Substitutions in a nanobody against a bacterial RNase H type-1 domain-containing protein

Target, a bacterial RNase H type-1 domain-containing protein: MKLITFTDGGSRNNPGPAAIGVIIKNETGKTLAAYGEYIGTETNNTAEYMAVISALKKARELGADTVECYMDSLLVVEQMNRRWKVKEPHLQKLFVQTWNAAAQFKKATFTHVRREKNKEADAQVNKTLDRRH

Starting nanobody, numbered sequentially along its chain: QWQLVESGGGLVQAGGSLRLSCTASGFTISTPVSGWYRQTAGNEREWVAFIFGEVENLYADSVKGRFTISRDNAKNTVYLQMNSLKPEDTAVYYCAAYTLDDDDGSAFWFAYWGQGTPVTVSS

A model of the two together, with the target as the first chain:
Amino acid sequence: MKLITFTDGGSRNNPGPAAIGVIIKNETGKTLAAYGEYIGTETNNTAEYMAVISALKKARELGADTVECYMDSLLVVEQMNRRWKVKEPHLQKLFVQTWNAAAQFKKATFTHVRREKNKEADAQVNKTLDRRH
Amino acid sequence: QWQLVESGGGLVQAGGSLRLSCTASGFTISTPVSGWYRQTAGNEREWVAFIFGEVENLYADSVKGRFTISRDNAKNTVYLQMNSLKPEDTAVYYCAAYTLDDDDGSAFWFAYWGQGTPVTVSS
Repeated sequence: MKLITFTDGGSRNNPGPAAIGVIIKNETGKTLAAYGEYIGTETNNTAEYMAVISALKKARELGADTVECYMDSLLVVEQMNRRWKVKEPHLQKLFVQTWNAAAQFKKATFTHVRREKNKEADAQVNKTLDRRH
Repeated sequence: QWQLVESGGGLVQAGGSLRLSCTASGFTISTPVSGWYRQTAGNEREWVAFIFGEVENLYADSVKGRFTISRDNAKNTVYLQMNSLKPEDTAVYYCAAYTLDDDDGSAFWFAYWGQGTPVTVSS
């Protein structure tokens, strides 16, 4: 089964109150999961990685063996596709977690999309952060 | 036919060294990713090290500065040099090789796992 994920992560003040947003769809475009989660005080880049990790775990629980991950984070996309090095030690730990989660699939892909194509995931982040004010 | 074979494990005194080897047969263990994991009885496998291409290696915190991962493409082999061994390094060590689908440049999947090579570090 192939699933498509859309993720977003963000913090207010960077670092600051941070949340993830996850949308998981099947191949026909039906939403199988839609959620946000408050993750404490974090940077934007940490939140973006944590969102992808959450989406990969959820897609696996839903029975996917192939996953297509879309996100508005160029950094995460380029690092997961091995076009950029991961030099920051904290991000190296998150990168390894993301890699190991992706490796449970027969196939996983990471593709950058612009913000206007990632609105549902962004809305989950904002909804989550607005509740926490 | 296609397999990864680990070797080089055994019994060693604390402070000693071992070099583990992982040789592929029936396929090429090439770029971009190979790795080592370890497992103690009753626990999940834990990640030890990755080698990405020629220059980027990542290590678990518990082994940084003591373990070195390397690759010899001509021998189709990945190595784990383990120095300053401690009793807590006692485990079965597994290598893994991953392939990326060049058509889209981003597919990850396990191609192969080895059968494991036991390492015992006595105090």

All structures and binding changes here come from a computational model judging predicted interfaces, and none is measured.

1. Mutant: E56->Y/L58->H/Y98->M; predicted classification: affinity-reducing against the reference, the best design so far (here, the starting nanobody). In the reference's CDR2, E56 forms a salt bridge with target R82 and L58 rests against target Q92, F95 and V96, while Y98 in CDR3 meets target A103. The substitutions remove a charge, a hydrophobic side chain and an aromatic ring, but the mutant cannot be placed reliably, so the cause is unclear.

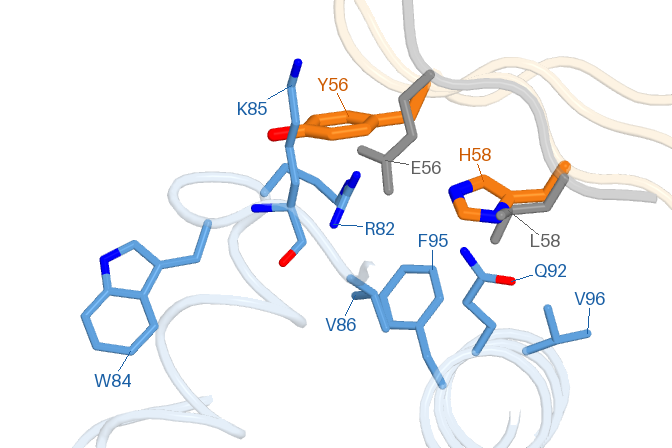
E56->Y/L58->H overlaid on the reference's pose near target R82, Q92, F95 and V96, with old side chains gray, new ones orange and target residues blue. In every panel, a dashed line is a polar contact in that particular model; some don't hold up in repeat predictions, and the text doesn't count them.

2. For the V33->D/F50->L/V55->Y variant, we'd expect binding on par with the reference's. In CDR1, D33 keeps valine's contact with target W99 and adds a salt bridge to target R82. In CDR2, Y55 lies against target R82 and K85 and hydrogen-bonds to the R82 backbone, while the smaller L50 keeps target V96 and W99 but loses N100. The added polar contacts bring no net predicted gain, and the reference stays.

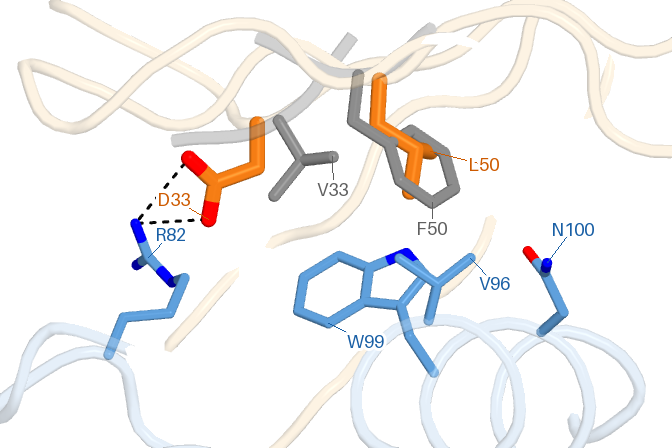
F50->L and V33->D beside target R82, V96, W99 and N100.

3. If Y98->H/F108->T is tested, it is predicted to come out behind the reference. Binder F108, in CDR3, sits against target W99 and F110, and its backbone hydrogen-bonds to that of target A108. Threonine plausibly covers this aromatic patch poorly. However, the mutant has no dependable pose, and replacing binder Y98 beside target A103 could also contribute.

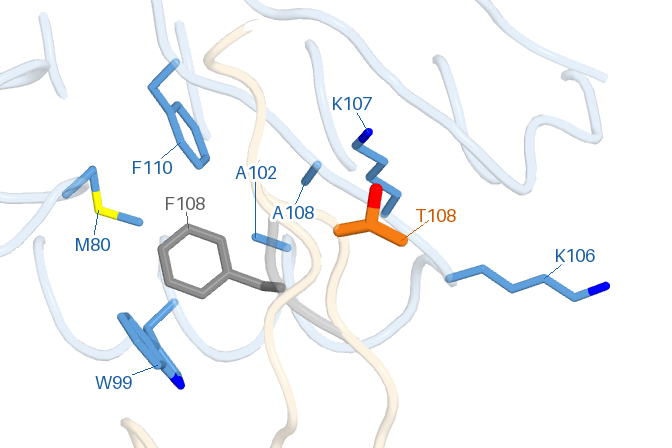
F108->T overlaid on the reference's pose near target W99, A108 and F110.

4. Mutant: F50->Y/L58->T/S106->D; predicted classification: affinity-reducing. Binder F50 and L58 together cover the target helix at Q92, F95, V96, W99 and N100, while CDR3's S106 grazes target N81 and the A108 to F110 strand. All three replacements are more polar and may be costlier to bury, though the mutant's placement is too uncertain to confirm this.

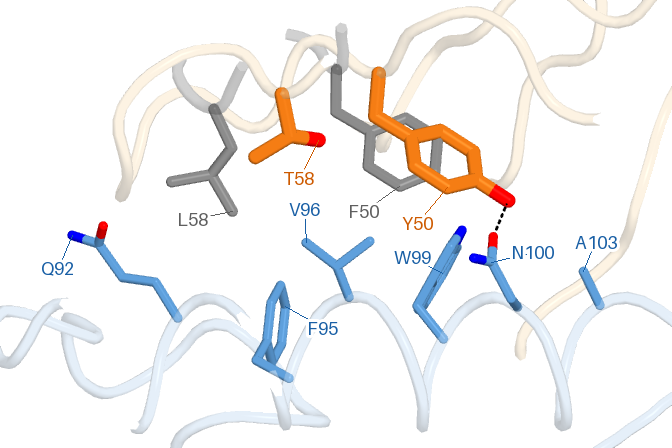
F50->Y/L58->T along target Q92, F95, V96, W99 and N100.

5. For the G105->R/A107->D variant, we'd expect weaker binding than the reference's. In CDR3, G105 only brushes target N81, and A107 lies against target K107. Aspartate beside lysine looks attractive, yet no trustworthy pose emerges to show a salt bridge, and the contacts leave the loss unexplained.

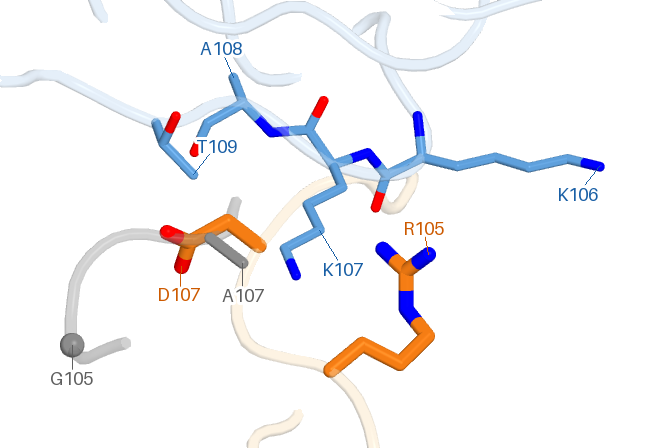
A107->D and G105->R overlaid on the reference's pose near target K106, K107, A108 and T109.

6. If G105->N/W109->M is tested, it is predicted to finish level with the reference. Binder N105 brushes target N81 just as glycine does. In CDR3, M109 gives up tryptophan's faint contacts with target A103, K106 and K107, which suggests that the large ring contributes little. Neither substitution is kept.

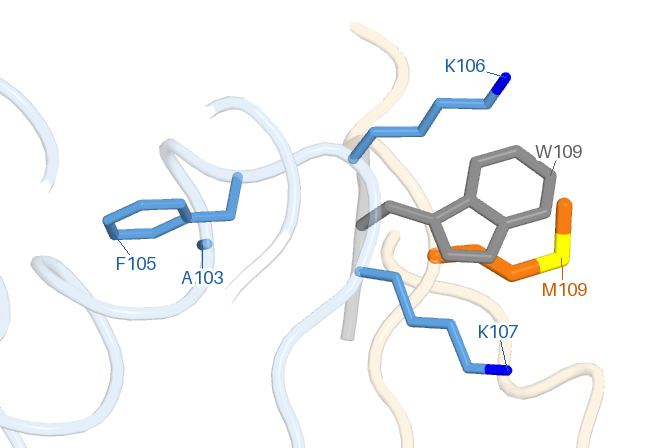
W109->M near target A103, K106 and K107.

7. Mutant: V55->Y/F108->L/W109->D; predicted classification: affinity-reducing. Binder V55 and W109 make only glancing contacts in the reference, whereas binder F108 rests on target W99 and F110. Losing that phenylalanine is a suspect shared with mutant 3, but without a reliable pose its effect cannot be separated from the new tyrosine or negative charge.

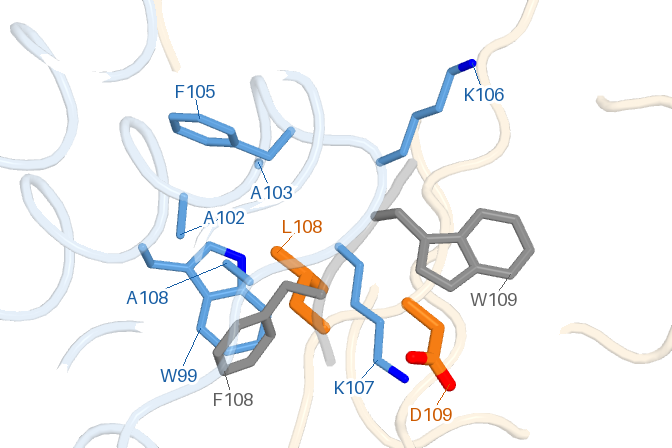
F108->L/W109->D near target W99, A102, K106 and K107.

8. For the E56->Q/G105->Y variant, we'd expect stronger binding than the reference's. Binder position 56 trades its salt bridge with target R82 for contact with target K85 and a hydrogen bond to the target's V86 backbone. Glutamine's neutral amide can both donate and accept hydrogen bonds, which may suit this loop. Binder Y105 only skims target N81 and R82, but may share the credit. This mutant becomes the reference.

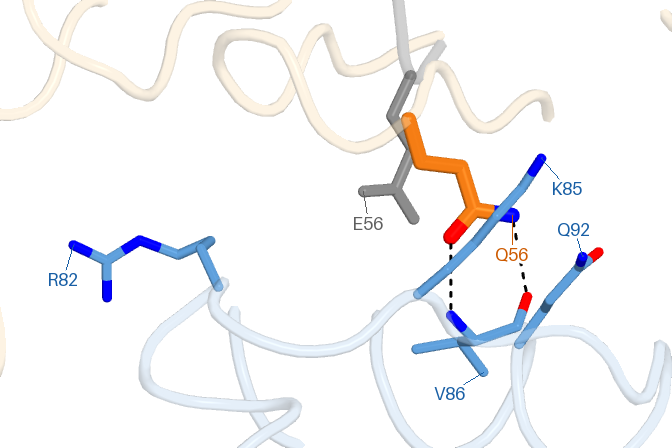
E56->Q beside target R82, K85 and V86.

9. If F50->L/D102->P/W109->I is tested, it is predicted to come out ahead of the reference. Binder L50 touches target V96 and W99 more lightly than phenylalanine does, and binder I109 just reaches target K106. Position 102 in CDR3 has no lasting target contact before or after, although nearby D104 now meets target K107. These contacts hardly explain the gain; proline might stiffen the loop in a useful shape. All three substitutions carry forward.

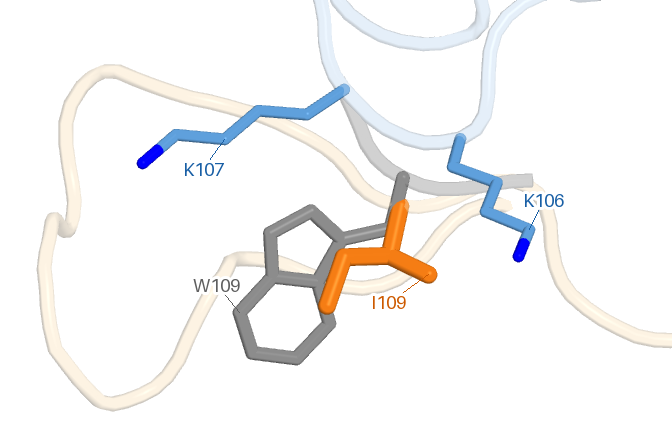
W109->I beside target K106 and K107.

10. Mutant: V55->G/Q56->E/F110->L; predicted classification: affinity-reducing. Glycine removes binder V55's packing against target R82, R83 and K85, and binder E56 returns to the R82 salt bridge, abandoning target K85 and V86. In CDR3, L110 reaches target K107, but D101 loses its salt bridge to that lysine and D104 also disengages. A looser fit on the target's R82 to V86 loop is one likely cost.

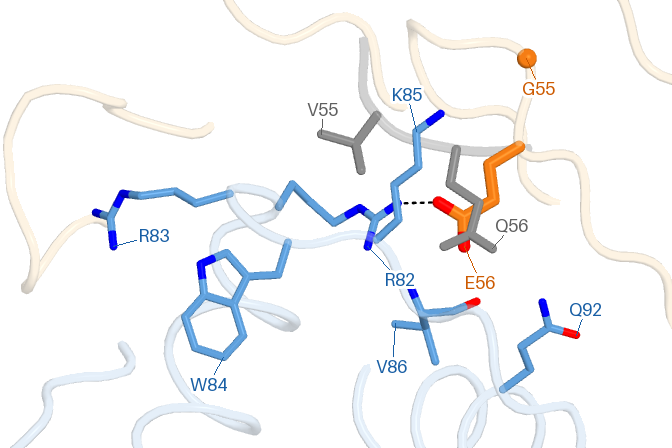
Q56->E and V55->G beside target R82, R83, K85 and V86.

11. For the A107->V/A111->S variant, we'd expect binding to be stronger than the reference's. Binder V107 keeps alanine's contact with target K107 and extends to target T109. Alternate side chains on a strand point the same way, so a branched valine may bridge these two well. Binder S111 also gains a light touch on target A103, while binder D104 leaves K107. Both substitutions enter the reference, with their separate contributions unknown.

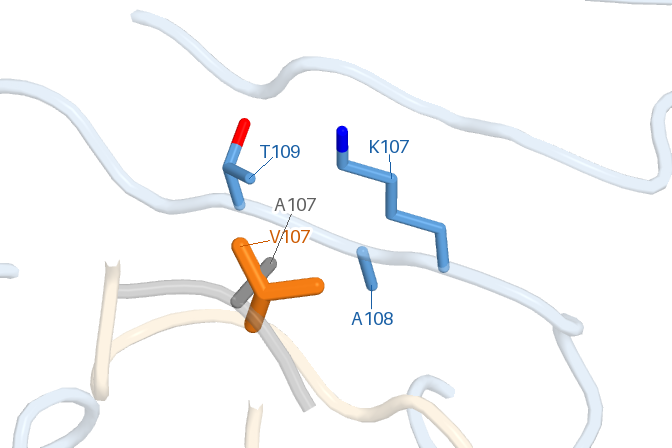
A107->V against target K107, A108 and T109.

12. If L58->Y/D104->P is tested, it is predicted to fall far behind the reference. Binder Y58 adds target V96 to leucine's contacts with Q92 and F95, but binder Q56 loses its packing against target K85. The bulkier ring may displace CDR2 from the target loop. Binder P104, now grazing target N81 and R83 instead of T109, could also distort CDR3.

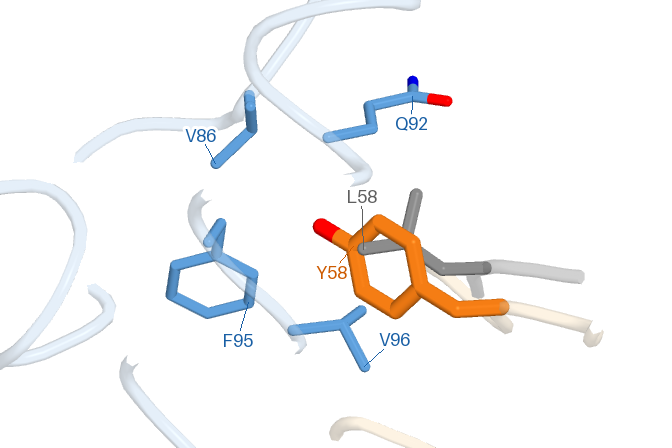
L58->Y among target V86, Q92, F95 and V96.

13. Mutant: Y98->N/F110->E; predicted classification: affinity-reducing. Binder Y98 spans target W99 and A103, whereas the shorter asparagine reaches only W99. Binder F110 has no stable target contact, and glutamate there merely brushes target K106. Thinner coverage of the helix may explain the loss, despite added contacts elsewhere with target V96 and R82.

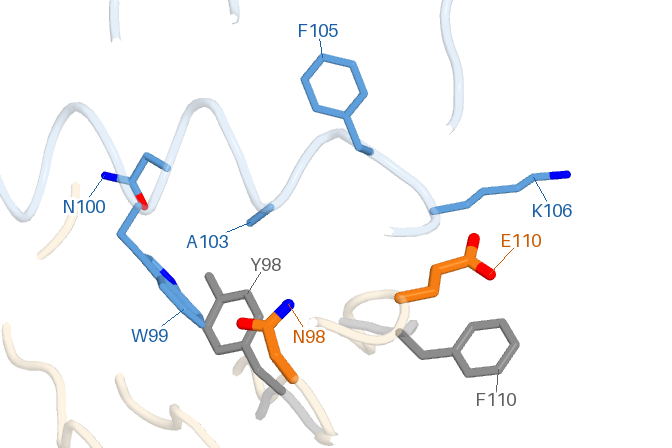
Y98->N/F110->E near target W99, A103 and K106.

14. For the L50->F/L58->Y/S106->T variant, we'd expect far weaker binding than the reference's. Binder F50 regains target V96, W99 and N100, binder Y58 also reaches V96, and binder T106 stays in light contact around target N81. As in mutant 12, tyrosine at 58 coincides with binder Q56 losing target K85. Extra bulk on the helix may compromise the fit at the loop.

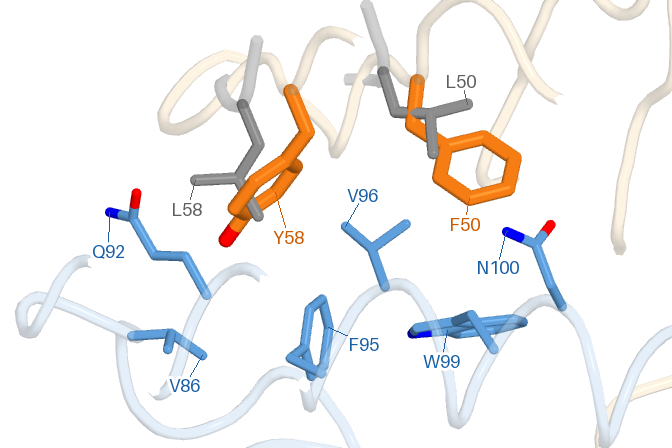
L58->Y and L50->F along target Q92, F95, V96, W99 and N100.

15. If Q56->E/S106->T is tested, it is predicted to trail the reference by a wide margin. Binder E56 retains target K85 and the hydrogen bond to the V86 backbone, but no longer packs against V86. Binder T106 presses on target N81, replacing serine's light contacts across N81, R82 and the nearby strand. The added charge or methyl group may fit poorly, though such modest contact changes do not explain so large a drop.

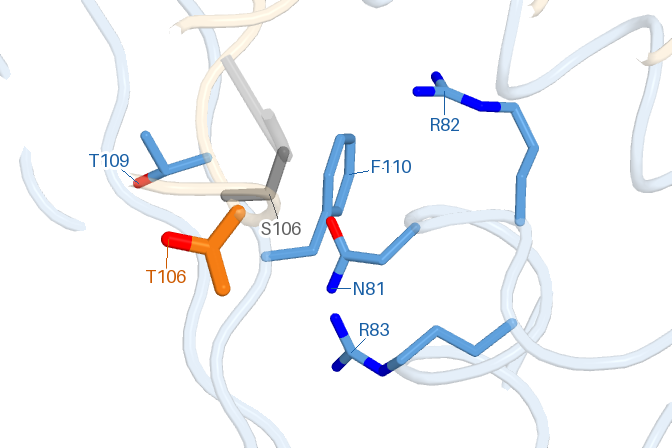
S106->T among target N81, R82, T109 and F110.

16. Mutant: Q56->Y/Y105->S; predicted classification: strongly affinity-reducing. In the reference, binder Q56 hydrogen-bonds to the target's V86 backbone, and binder Y105 makes a backbone hydrogen bond with target R82. Both bonds disappear: Y56 only skims target V86 and F95, and S105 makes no lasting contact. Target R82 also exchanges binder F52 for binder P32. Releasing the target loop at both places probably contributes.

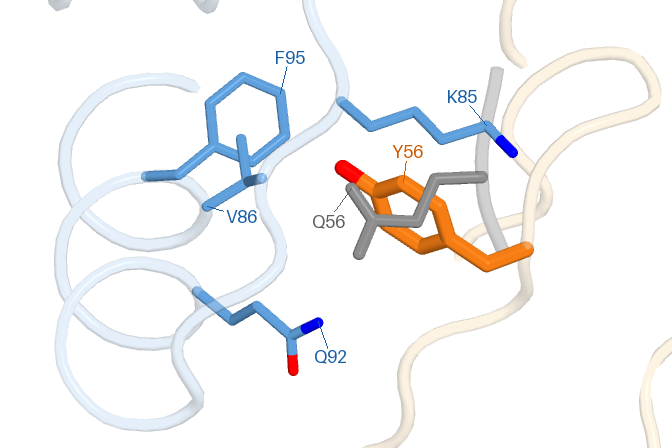
Q56->Y near target K85, V86 and F95.

17. For the V33->T/L50->F/S106->T variant, we'd expect binding to be much weaker than the reference's. Binder T33 meets target W99 as valine does. Binder F50 settles against target F95 and W99 while binder F52 loses W99, suggesting competition for space. Binder T106 again presses on target N81. Every mutant carrying S106->T does badly, which casts suspicion on it, although it never appears alone.

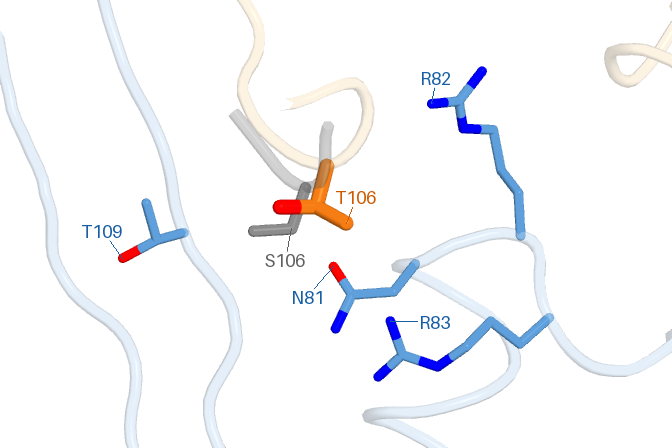
S106->T near target N81, R82, R83 and T109.

18. If Q56->E/Y98->N is tested, it is predicted to land far behind the reference. The substitutions alter binder Q56, which holds target K85 and V86, and binder Y98, which covers target W99 and A103. Disturbing loop and helix contacts together would fit the earlier losses with these substitutions, but this mutant's pose is too uncertain to show what replaces them.

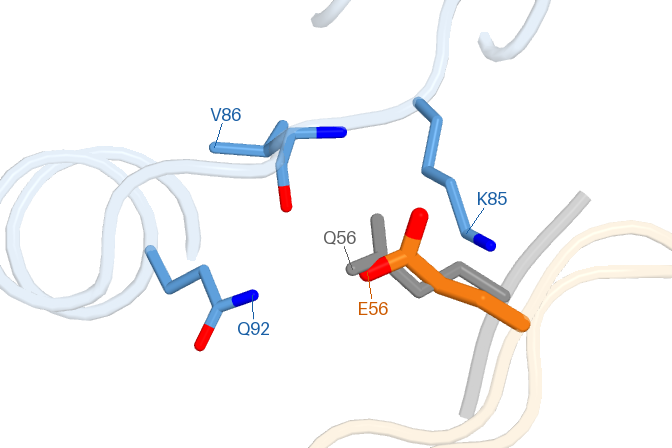
Q56->E overlaid on the reference's pose near target K85, V86 and Q92.

The best design overall is mutant 11, which accumulates F50->L/E56->Q/D102->P/G105->Y/A107->V/W109->I/A111->S. It is predicted to bind far better than the starting nanobody, with moderate confidence in its modelled interface.

Final sequence: QWQLVESGGGLVQAGGSLRLSCTASGFTISTPVSGWYRQTAGNEREWVALIFGEVQNLYADSVKGRFTISRDNAKNTVYLQMNSLKPEDTAVYYCAAYTLDPDDYSVFIFSYWGQGTPVTVSS

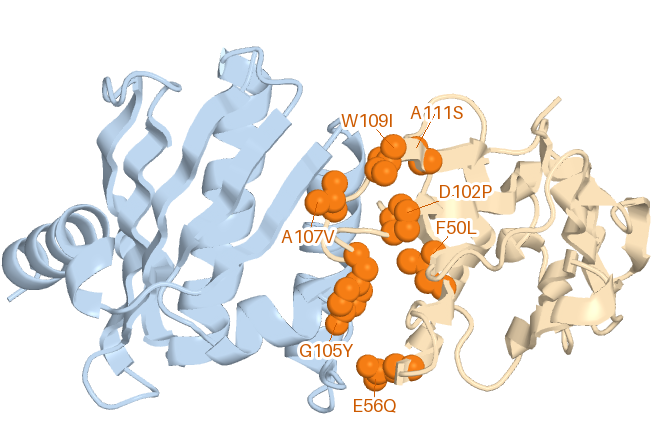
The whole final complex, with the target pale blue, the binder pale orange and side chains that differ from the start as orange spheres.

Against this target, the predictions favor hydrophobic and aromatic coverage of the Q92 to A103 helix. Binder V33, F52, Y98 and F108 gather around target W99, binder W47 covers target V96, and binder L58 meets target Q92 and F95. From the framework, Y37 hydrogen-bonds to target N100 and D61 forms a salt bridge with target K93.

At the target's R82 to V86 loop, the favored binder has valine at 55, neutral glutamine at 56 and tyrosine at 105. Toward the target strand, it has a small serine at 106 and a valine at 107 spanning target K107 and T109. Binder L50, P102, I109 and S111 accompany predicted gains despite little or no direct contact.

The predictions argue against replacing the binder's aromatic residues at 98 and 108, and against glutamate or tyrosine at 56, polar or bulkier residues at 58, and threonine or aspartate at 106. Extra contacts or a new salt bridge do not by themselves mean better predicted binding. Because every mutant combines substitutions, each single-position preference remains an inference.